Q: What is the starting design, and how does it sit on its target?

A: The target is an SCP2 domain-containing protein from the Asgard group, possibly just one domain of it.

Target sequence: MIASKLYNFLEGYFPNNPGLMNFLKPGAMWEYIIKSPNLDGEQSQTVLTFHLLKQSDDSLEMVEGPAPAKPDLILYFTEKAILNIITGSPPAEQYYDLYRKIMTHPTEDMDIDYKINKSRLKLWRKGYRLWSKIYKFSHIRR

Starting minibinder, 71 residues: MRRFRSREEFVRYFARVMIRRYPDLSEDMSEEEILDFVRLIVDNEEEFRELYRELKGDDPEEFEEYLRQLR

A model of the two together, with the target as the first chain:
Amino acid sequence: MIASKLYNFLEGYFPNNPGLMNFLKPGAMWEYIIKSPNLDGEQSQTVLTFHLLKQSDDSLEMVEGPAPAKPDLILYFTEKAILNIITGSPPAEQYYDLYRKIMTHPTEDMDIDYKINKSRLKLWRKGYRLWSKIYKFSHIRR
Amino acid sequence: MRRFRSREEFVRYFARVMIRRYPDLSEDMSEEEILDFVRLIVDNEEEFRELYRELKGDDPEEFEEYLRQLR
């Protein structure tokens, strides 16, 4: 799928699902890097970059391009992985269940990775400890 | 300057200060979870410096004395 069509499709989901950042304070920011699949030894390429910013308790802004400042998390999806998850417009708990299933059983075209990009104190002050407990994102808890 | 008899006393002190400073963030954590979190922070000089700045401001002599007590 071309990047502009992919972005528009994802924009139909993420801004309408502020529950993905429940328990996080406004100012929480994630960078998303959508990758092509790893095929025949070729390294996957970035297809689309965008970021999410929690503006308020009810508001999640989506913006095309890299985060303008150091994001809290950097999230890597293959195109098929992110599309598979958001199909049917799942609420946050279901989103994270699907996320974990792909992370534990990846394939070349269905893969997810992440980078924790700030200190544990900074993330804790933004509410990531409760968020990670509720949505079972165990690496932040450490 | 407060002096601690043990690392565990140091950890308990900063855990209490952290709870006082951030009560809403601490309420979903058990006492042992809070202590474990502080233990991880004090084991990393950069993270402990960050915590110290949040709680006490920026007194480098006091910070260095706290570091000496941890070693």

All structures and binding changes here are computed by a model, not measured. The binder covers a mostly helical, positively charged patch around the target's Trp124. Binder residues Met18, Tyr22, Leu25, Met29 and Phe37 surround that tryptophan, while Phe37, Leu40 and Ile41 lie against target Arg120 and Leu51 against target Leu121. On binder helix 4, Glu47, Glu50 and Glu54 form salt bridges with the target's Arg120, Lys122 and Arg125, respectively. Each round edits the template, meaning the best design so far.

Q: Round 1 changes Ser26 to Glu and Glu33 to Asp. Tighter or looser binding?

A: Looser, by prediction. In the template, Ser26 on helix 2 grazes target Trp124, and Glu33 on helix 3 grazes target Arg129, Lys133 and Arg141. The variant cannot be placed reliably, and such faint contacts do not explain why.

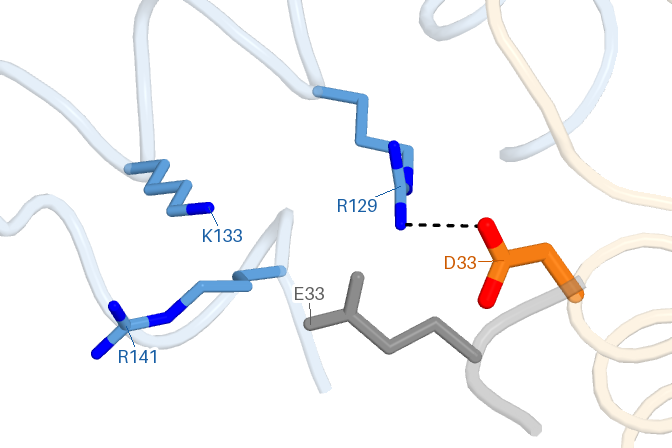
Glu33 to Asp near target Arg129, Lys133 and Arg141, with the old side chain gray, the new one orange and target residues blue. These views use one predicted model apiece and draw its polar contacts as dashes; some don't hold up in repeat predictions, and the text doesn't count them.

Q: How do Met18 to Phe and Leu25 to Ala, in round 2, alter the interaction?

A: The predicted interaction is diminished. Met18 on helix 1 and Leu25 on helix 2 both rest on target Trp124, with Leu25 also reaching Arg125. Enlarging one and shrinking the other may upset that fit in this template, but the variant has no dependable pose to inspect.

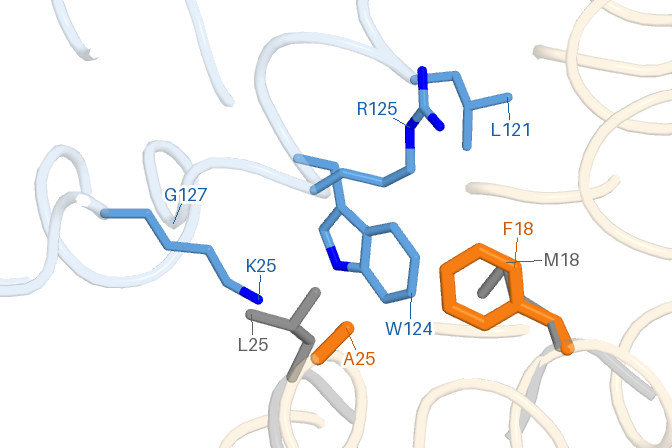
Met18 to Phe and Leu25 to Ala, overlaid on the earlier pose near target Trp124 and Arg125.

Q: Would round 3, with Ile41 to Arg, Glu47 to Thr and Glu50 to Asp, bind better or worse than the template?

A: Far worse, the model says, and its position is uncertain. Arginine in place of Ile41 brings positive charge toward target Arg120, just as threonine removes Glu47's salt bridge to it. Aspartate shortens the acid that reaches target Ser119 and Lys122. Any of these could contribute.

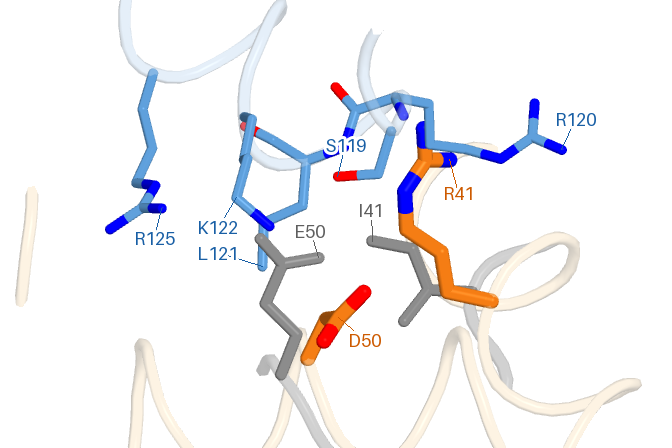
Glu50 to Asp and Ile41 to Arg, overlaid on the earlier pose near target Ser119, Arg120 and Lys122.

Q: After round 4's Met18 to His, how well does the binder bind?

A: Less well than before, in the prediction, with no settled pose. As the only edit, histidine is responsible. Its polar ring is presumably a poorer neighbour for target Trp124 than the nonpolar methionine.

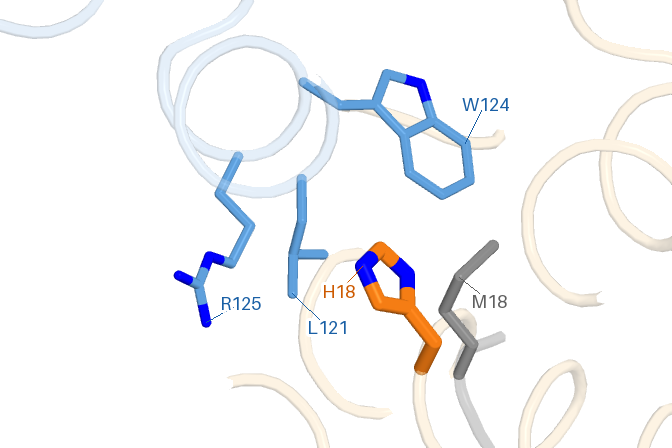
Met18 to His beside target Leu121, Trp124 and Arg125.

Q: What is the effect of Glu47 to Thr with Glu50 to His in round 5?

A: Strongly unfavourable: predicted binding suffers badly. These glutamates pair with target Arg120 and Lys122, and Glu50 also hydrogen-bonds to Ser119. Neither replacement is negatively charged, which plausibly explains why the binder finds no clear seat.

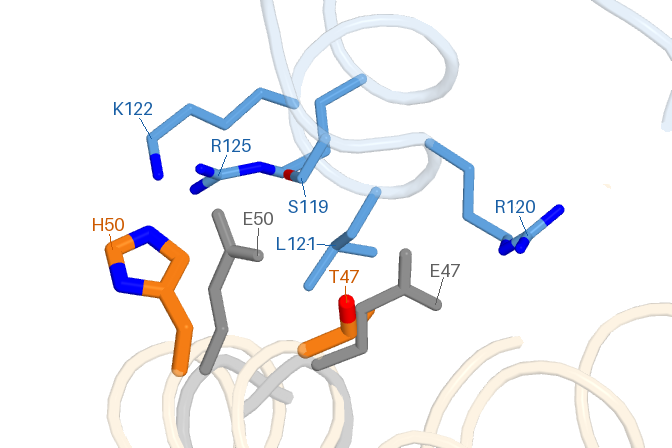
Glu50 to His and Glu47 to Thr, overlaid on the earlier pose near target Ser119, Arg120 and Lys122.

Q: Round 6 brings Val17 to Leu, Tyr22 to Phe and Glu46 to Asp. Is that likely to strengthen binding?

A: Yes, it is predicted to, and this becomes the template. In the loop after helix 1, Tyr22 lies on target Trp124; Phe22, lacking the hydroxyl, lies on both Trp124 and Arg125. Positions 17 and 46 make no lasting target contact before or after. The wider packing may help, though no edit is tested alone. The gain comes despite binder Arg21 now sitting near the like-charged Arg125.

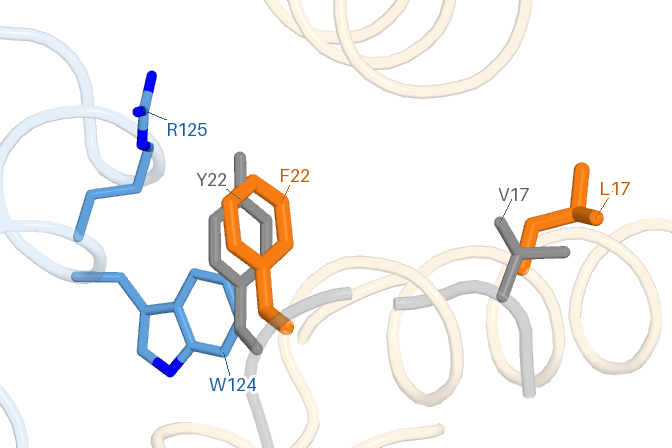
Tyr22 to Phe and Val17 to Leu, with target Trp124 and Arg125.

Q: Tighter or looser in round 7, with Leu25 to Ala, Asp28 to Arg and Glu47 to Ala?

A: Much looser, as modelled, with no trustworthy placement. Alanine trims the side chain lying on target Trp124 and Arg125. Asp28, on helix 2, only brushes target Leu130, but reversing its charge while removing Glu47's bridge to Arg120 probably suits this basic patch poorly.

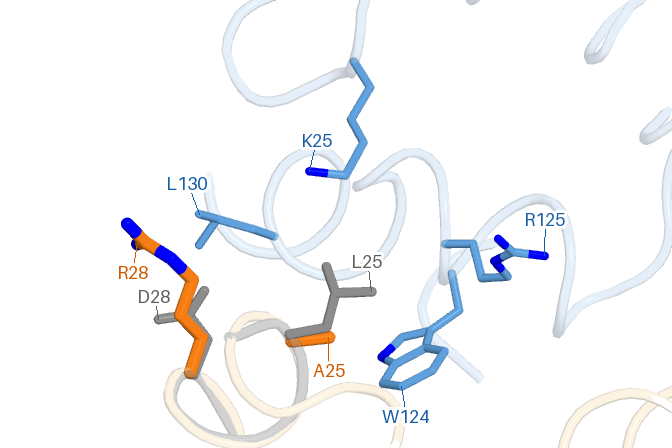
Asp28 to Arg and Leu25 to Ala, overlaid on the earlier pose near target Trp124, Arg125 and Leu130.

Q: How does the interaction change in round 8, with Phe22 to Met and Glu54 to Tyr?

A: It is greatly diminished in the model, and the pose becomes unclear. Both positions touch target Arg125: Phe22 through a flat ring that also meets Trp124, and Glu54 through a salt bridge. Losing the ring, the charge or both could account for it.

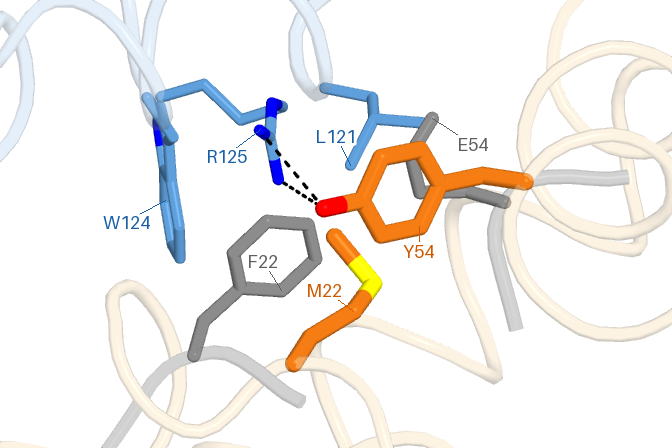
Phe22 to Met and Glu54 to Tyr beside target Leu121, Trp124 and Arg125.

Q: Would round 9's Met18 to Leu, Glu33 to Asp and Leu51 to His do better or worse than the template?

A: Far worse, by prediction, with no reliable arrangement. Histidine puts a polar group where Leu51 meets the nonpolar target Leu121, and branched leucine may fit Trp124 differently from Met18. Glu33 only skims target Arg129 and Arg141. The effects cannot be separated.

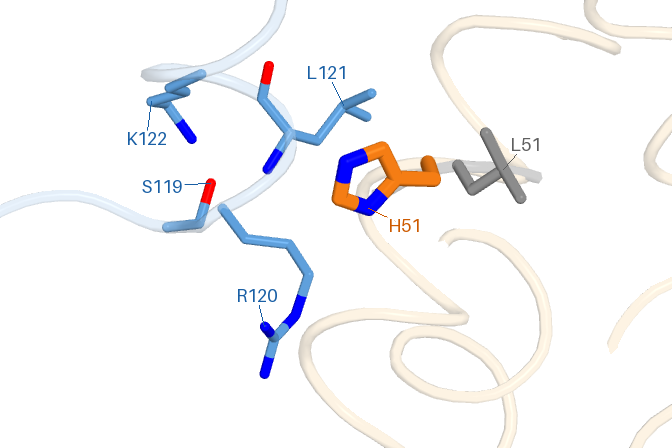
Leu51 to His, overlaid on the earlier pose near target Ser119, Arg120, Leu121 and Lys122.

Q: How well does it bind after round 10's Leu25 to Tyr and Glu50 to Phe?

A: The model expects much weaker binding and cannot place it firmly. Tyrosine may crowd target Trp124 and Arg125, where Leu25 fits. Phenylalanine can supply neither Glu50's hydrogen bond to target Ser119 nor its salt bridge to Lys122.

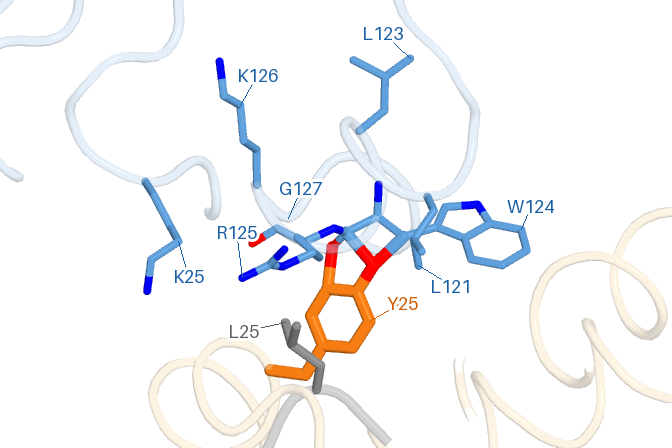
Leu25 to Tyr among target residues including Trp124 and Arg125.

Q: What effect do Leu25 to Ala and Asp43 to Ala have in round 11?

A: A favourable one: predicted binding improves, and both edits join the template. Ala25 still touches target Trp124 but lets go of Arg125, and binder Ile41 slips off target Arg120. Position 43, on helix 3, has no regular target contact either way. The contacts do not explain the gain, but Ala25, present in two earlier losers, is evidently acceptable in this setting.

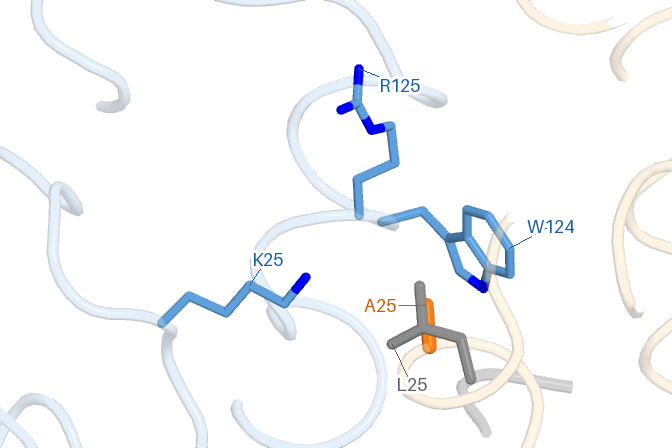
Leu25 to Ala beside target Lys25, Trp124 and Arg125.

Q: Are Met18 to Phe and Asp24 to Glu, in round 12, likely to strengthen binding?

A: Yes, according to the model, and both are kept. Phe18 stays against target Trp124, now ring to ring. On helix 2, Asp24's salt bridge with target Lys25 gives way to Glu24 resting on Trp124. Binder Asp28 gains a hydrogen bond to that tryptophan, Ile41 returns to target Arg120 and Glu47 meets Ser119, while Leu51 leaves Leu121. A fuller enclosure of Trp124 may be the benefit. Phe18 with Ala25 loses in round 2, so the surrounding sequence matters.

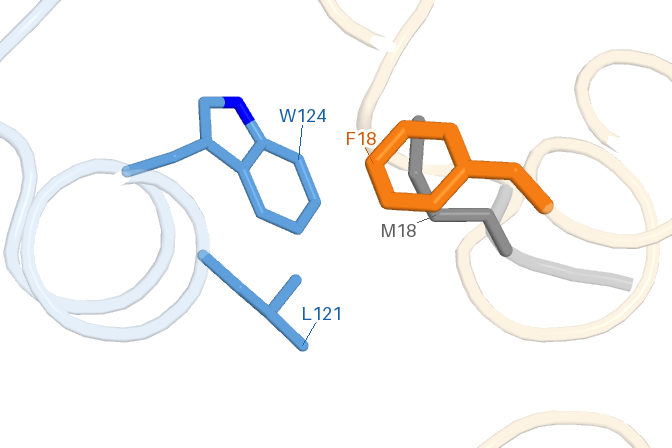
Met18 to Phe beside target Leu121 and Trp124.

Q: Tighter or looser after Asp28 to Glu in round 13?

A: Predicted tighter, making this the template. Glu28 keeps the hydrogen bond to target Trp124 and also lies against Arg129. This lone edit earns the credit, probably because one extra methylene lets the side chain reach both.

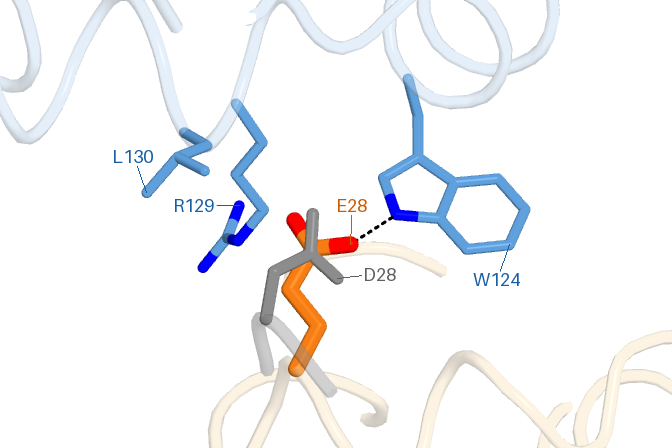
Asp28 to Glu beside target Trp124, Arg129 and Leu130.

Q: How does round 14's Phe22 to Ser alter the interaction?

A: The computed interaction is sharply diminished, with no convincing pose. Small, polar serine cannot cover target Trp124 and Arg125 as the ring does. With nothing else changed, this is direct evidence that position 22 matters.

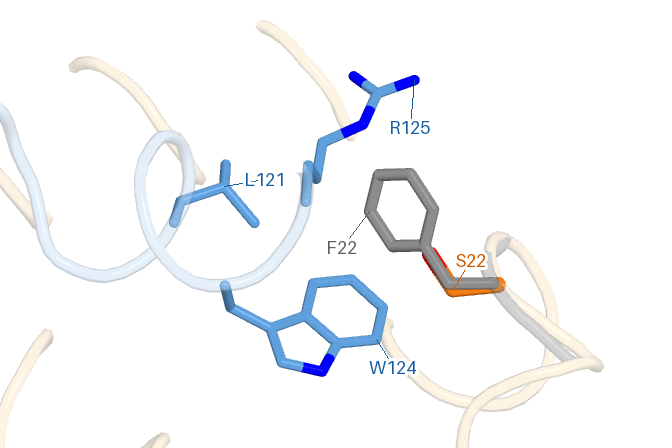
Phe22 to Ser, overlaid on the earlier pose near target Leu121, Trp124 and Arg125.

Q: Would round 15, with Glu28 to Asp and Glu47 to Val, bind better or worse?

A: Far worse than the template, the model predicts, and it has no definite pose. Asp28 merely restores the round 12 design, which does have one, so the collapse points to Val47. Valine cannot reproduce Glu47's salt bridge to target Arg120 or its hydrogen bond to that residue's backbone.

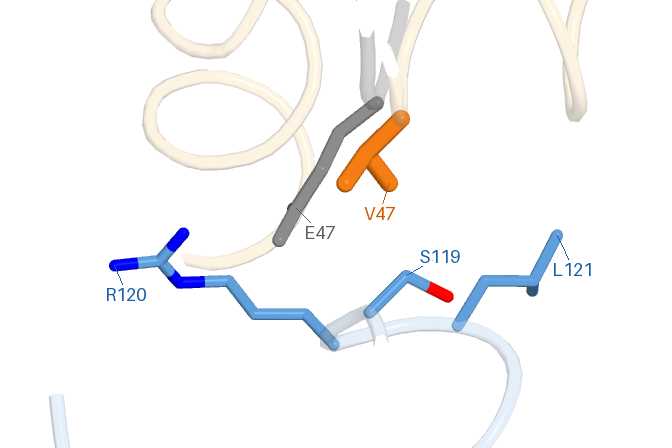
Glu47 to Val, overlaid on the earlier pose near target Ser119, Arg120 and Leu121.

Q: After Ala25 to Thr and Glu28 to Met in round 16, how well does it bind?

A: Less well, by prediction. Thr25 still touches target Trp124, but Met28 holds no lasting contact, giving up the hydrogen bond to Trp124 and the packing on Arg129. Binder Glu24 also leaves the tryptophan. Length without a carboxylate seems insufficient at position 28, though threonine may share the blame.

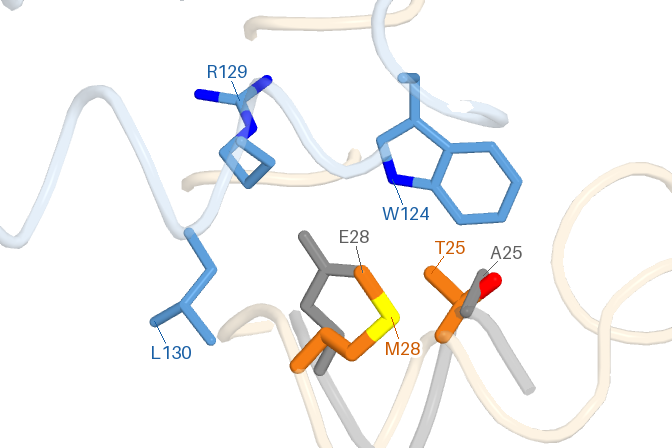
Glu28 to Met and Ala25 to Thr beside target Trp124, Arg129 and Leu130.

Q: What is the effect of round 17's Phe22 to His, Glu24 to Asp and Glu33 to Asn?

A: Very unfavourable for modelled binding. His22 keeps target Trp124 but loses Arg125, while the shorter Asp24 and the unchanged Ala25 both come off Trp124. Asn33 skims target Arg129 much as Glu33 does. Binder Arg21 no longer sits near Arg125, but thinner packing around the tryptophan apparently outweighs that relief.

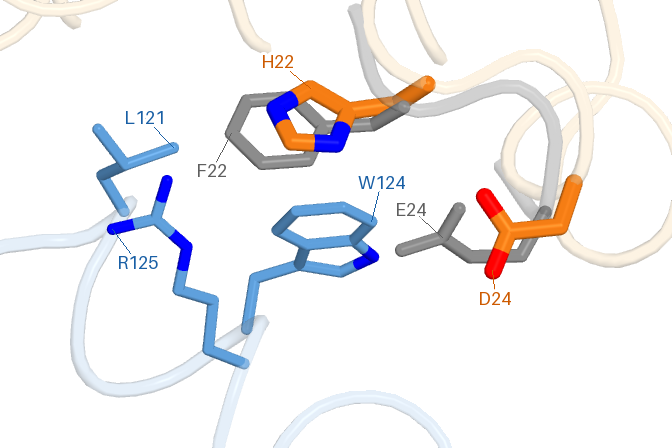
Phe22 to His and Glu24 to Asp beside target Leu121, Trp124 and Arg125.

Q: Which design comes out best overall?

A: The one from round 13, with a confidently modelled interface and predicted binding far better than the start's. It carries Leu17, Phe18, Phe22, Glu24, Ala25, Glu28, Ala43 and Asp46.

Final sequence: MRRFRSREEFVRYFARLFIRRFPEASEEMSEEEILDFVRLIVANEDEFRELYRELKGDDPEEFEEYLRQLR

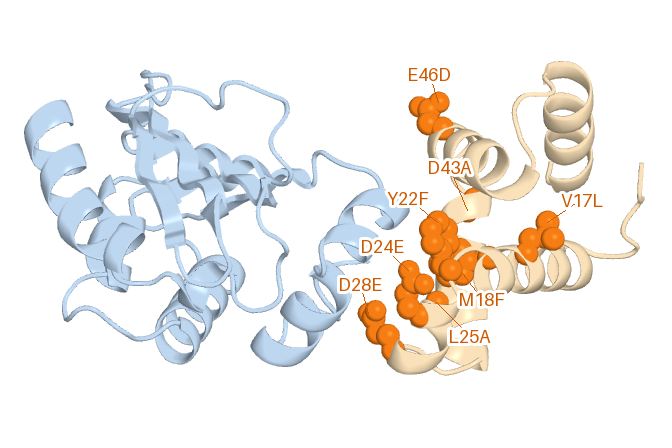
The final complex, with the target pale blue, the binder pale orange and side chains that differ from the start as orange spheres.

Q: What does this target want from a binder?

A: The predictions favour a close, largely nonpolar enclosure for target Trp124, with acids facing the surrounding basic residues. Binder Phe18, Phe22, Glu24, Ala25, Met29 and Phe37 form the enclosure, and Glu28 adds a hydrogen bond while reaching target Arg129. Phe37, Leu40 and Ile41 cover target Arg120. Glu47, Glu50 and Glu54 pair with the target's Arg120, Lys122 and Arg125; the evidence is strongest for Glu47, since the other two change only alongside further edits.

The predictions disfavour histidine at 18, a small polar residue at 22, and designs that strip those acids or add positive charge facing the patch. They also advise against dismissing an edit on one combination, because Phe18 and Ala25 appear both in a losing design and in the best one.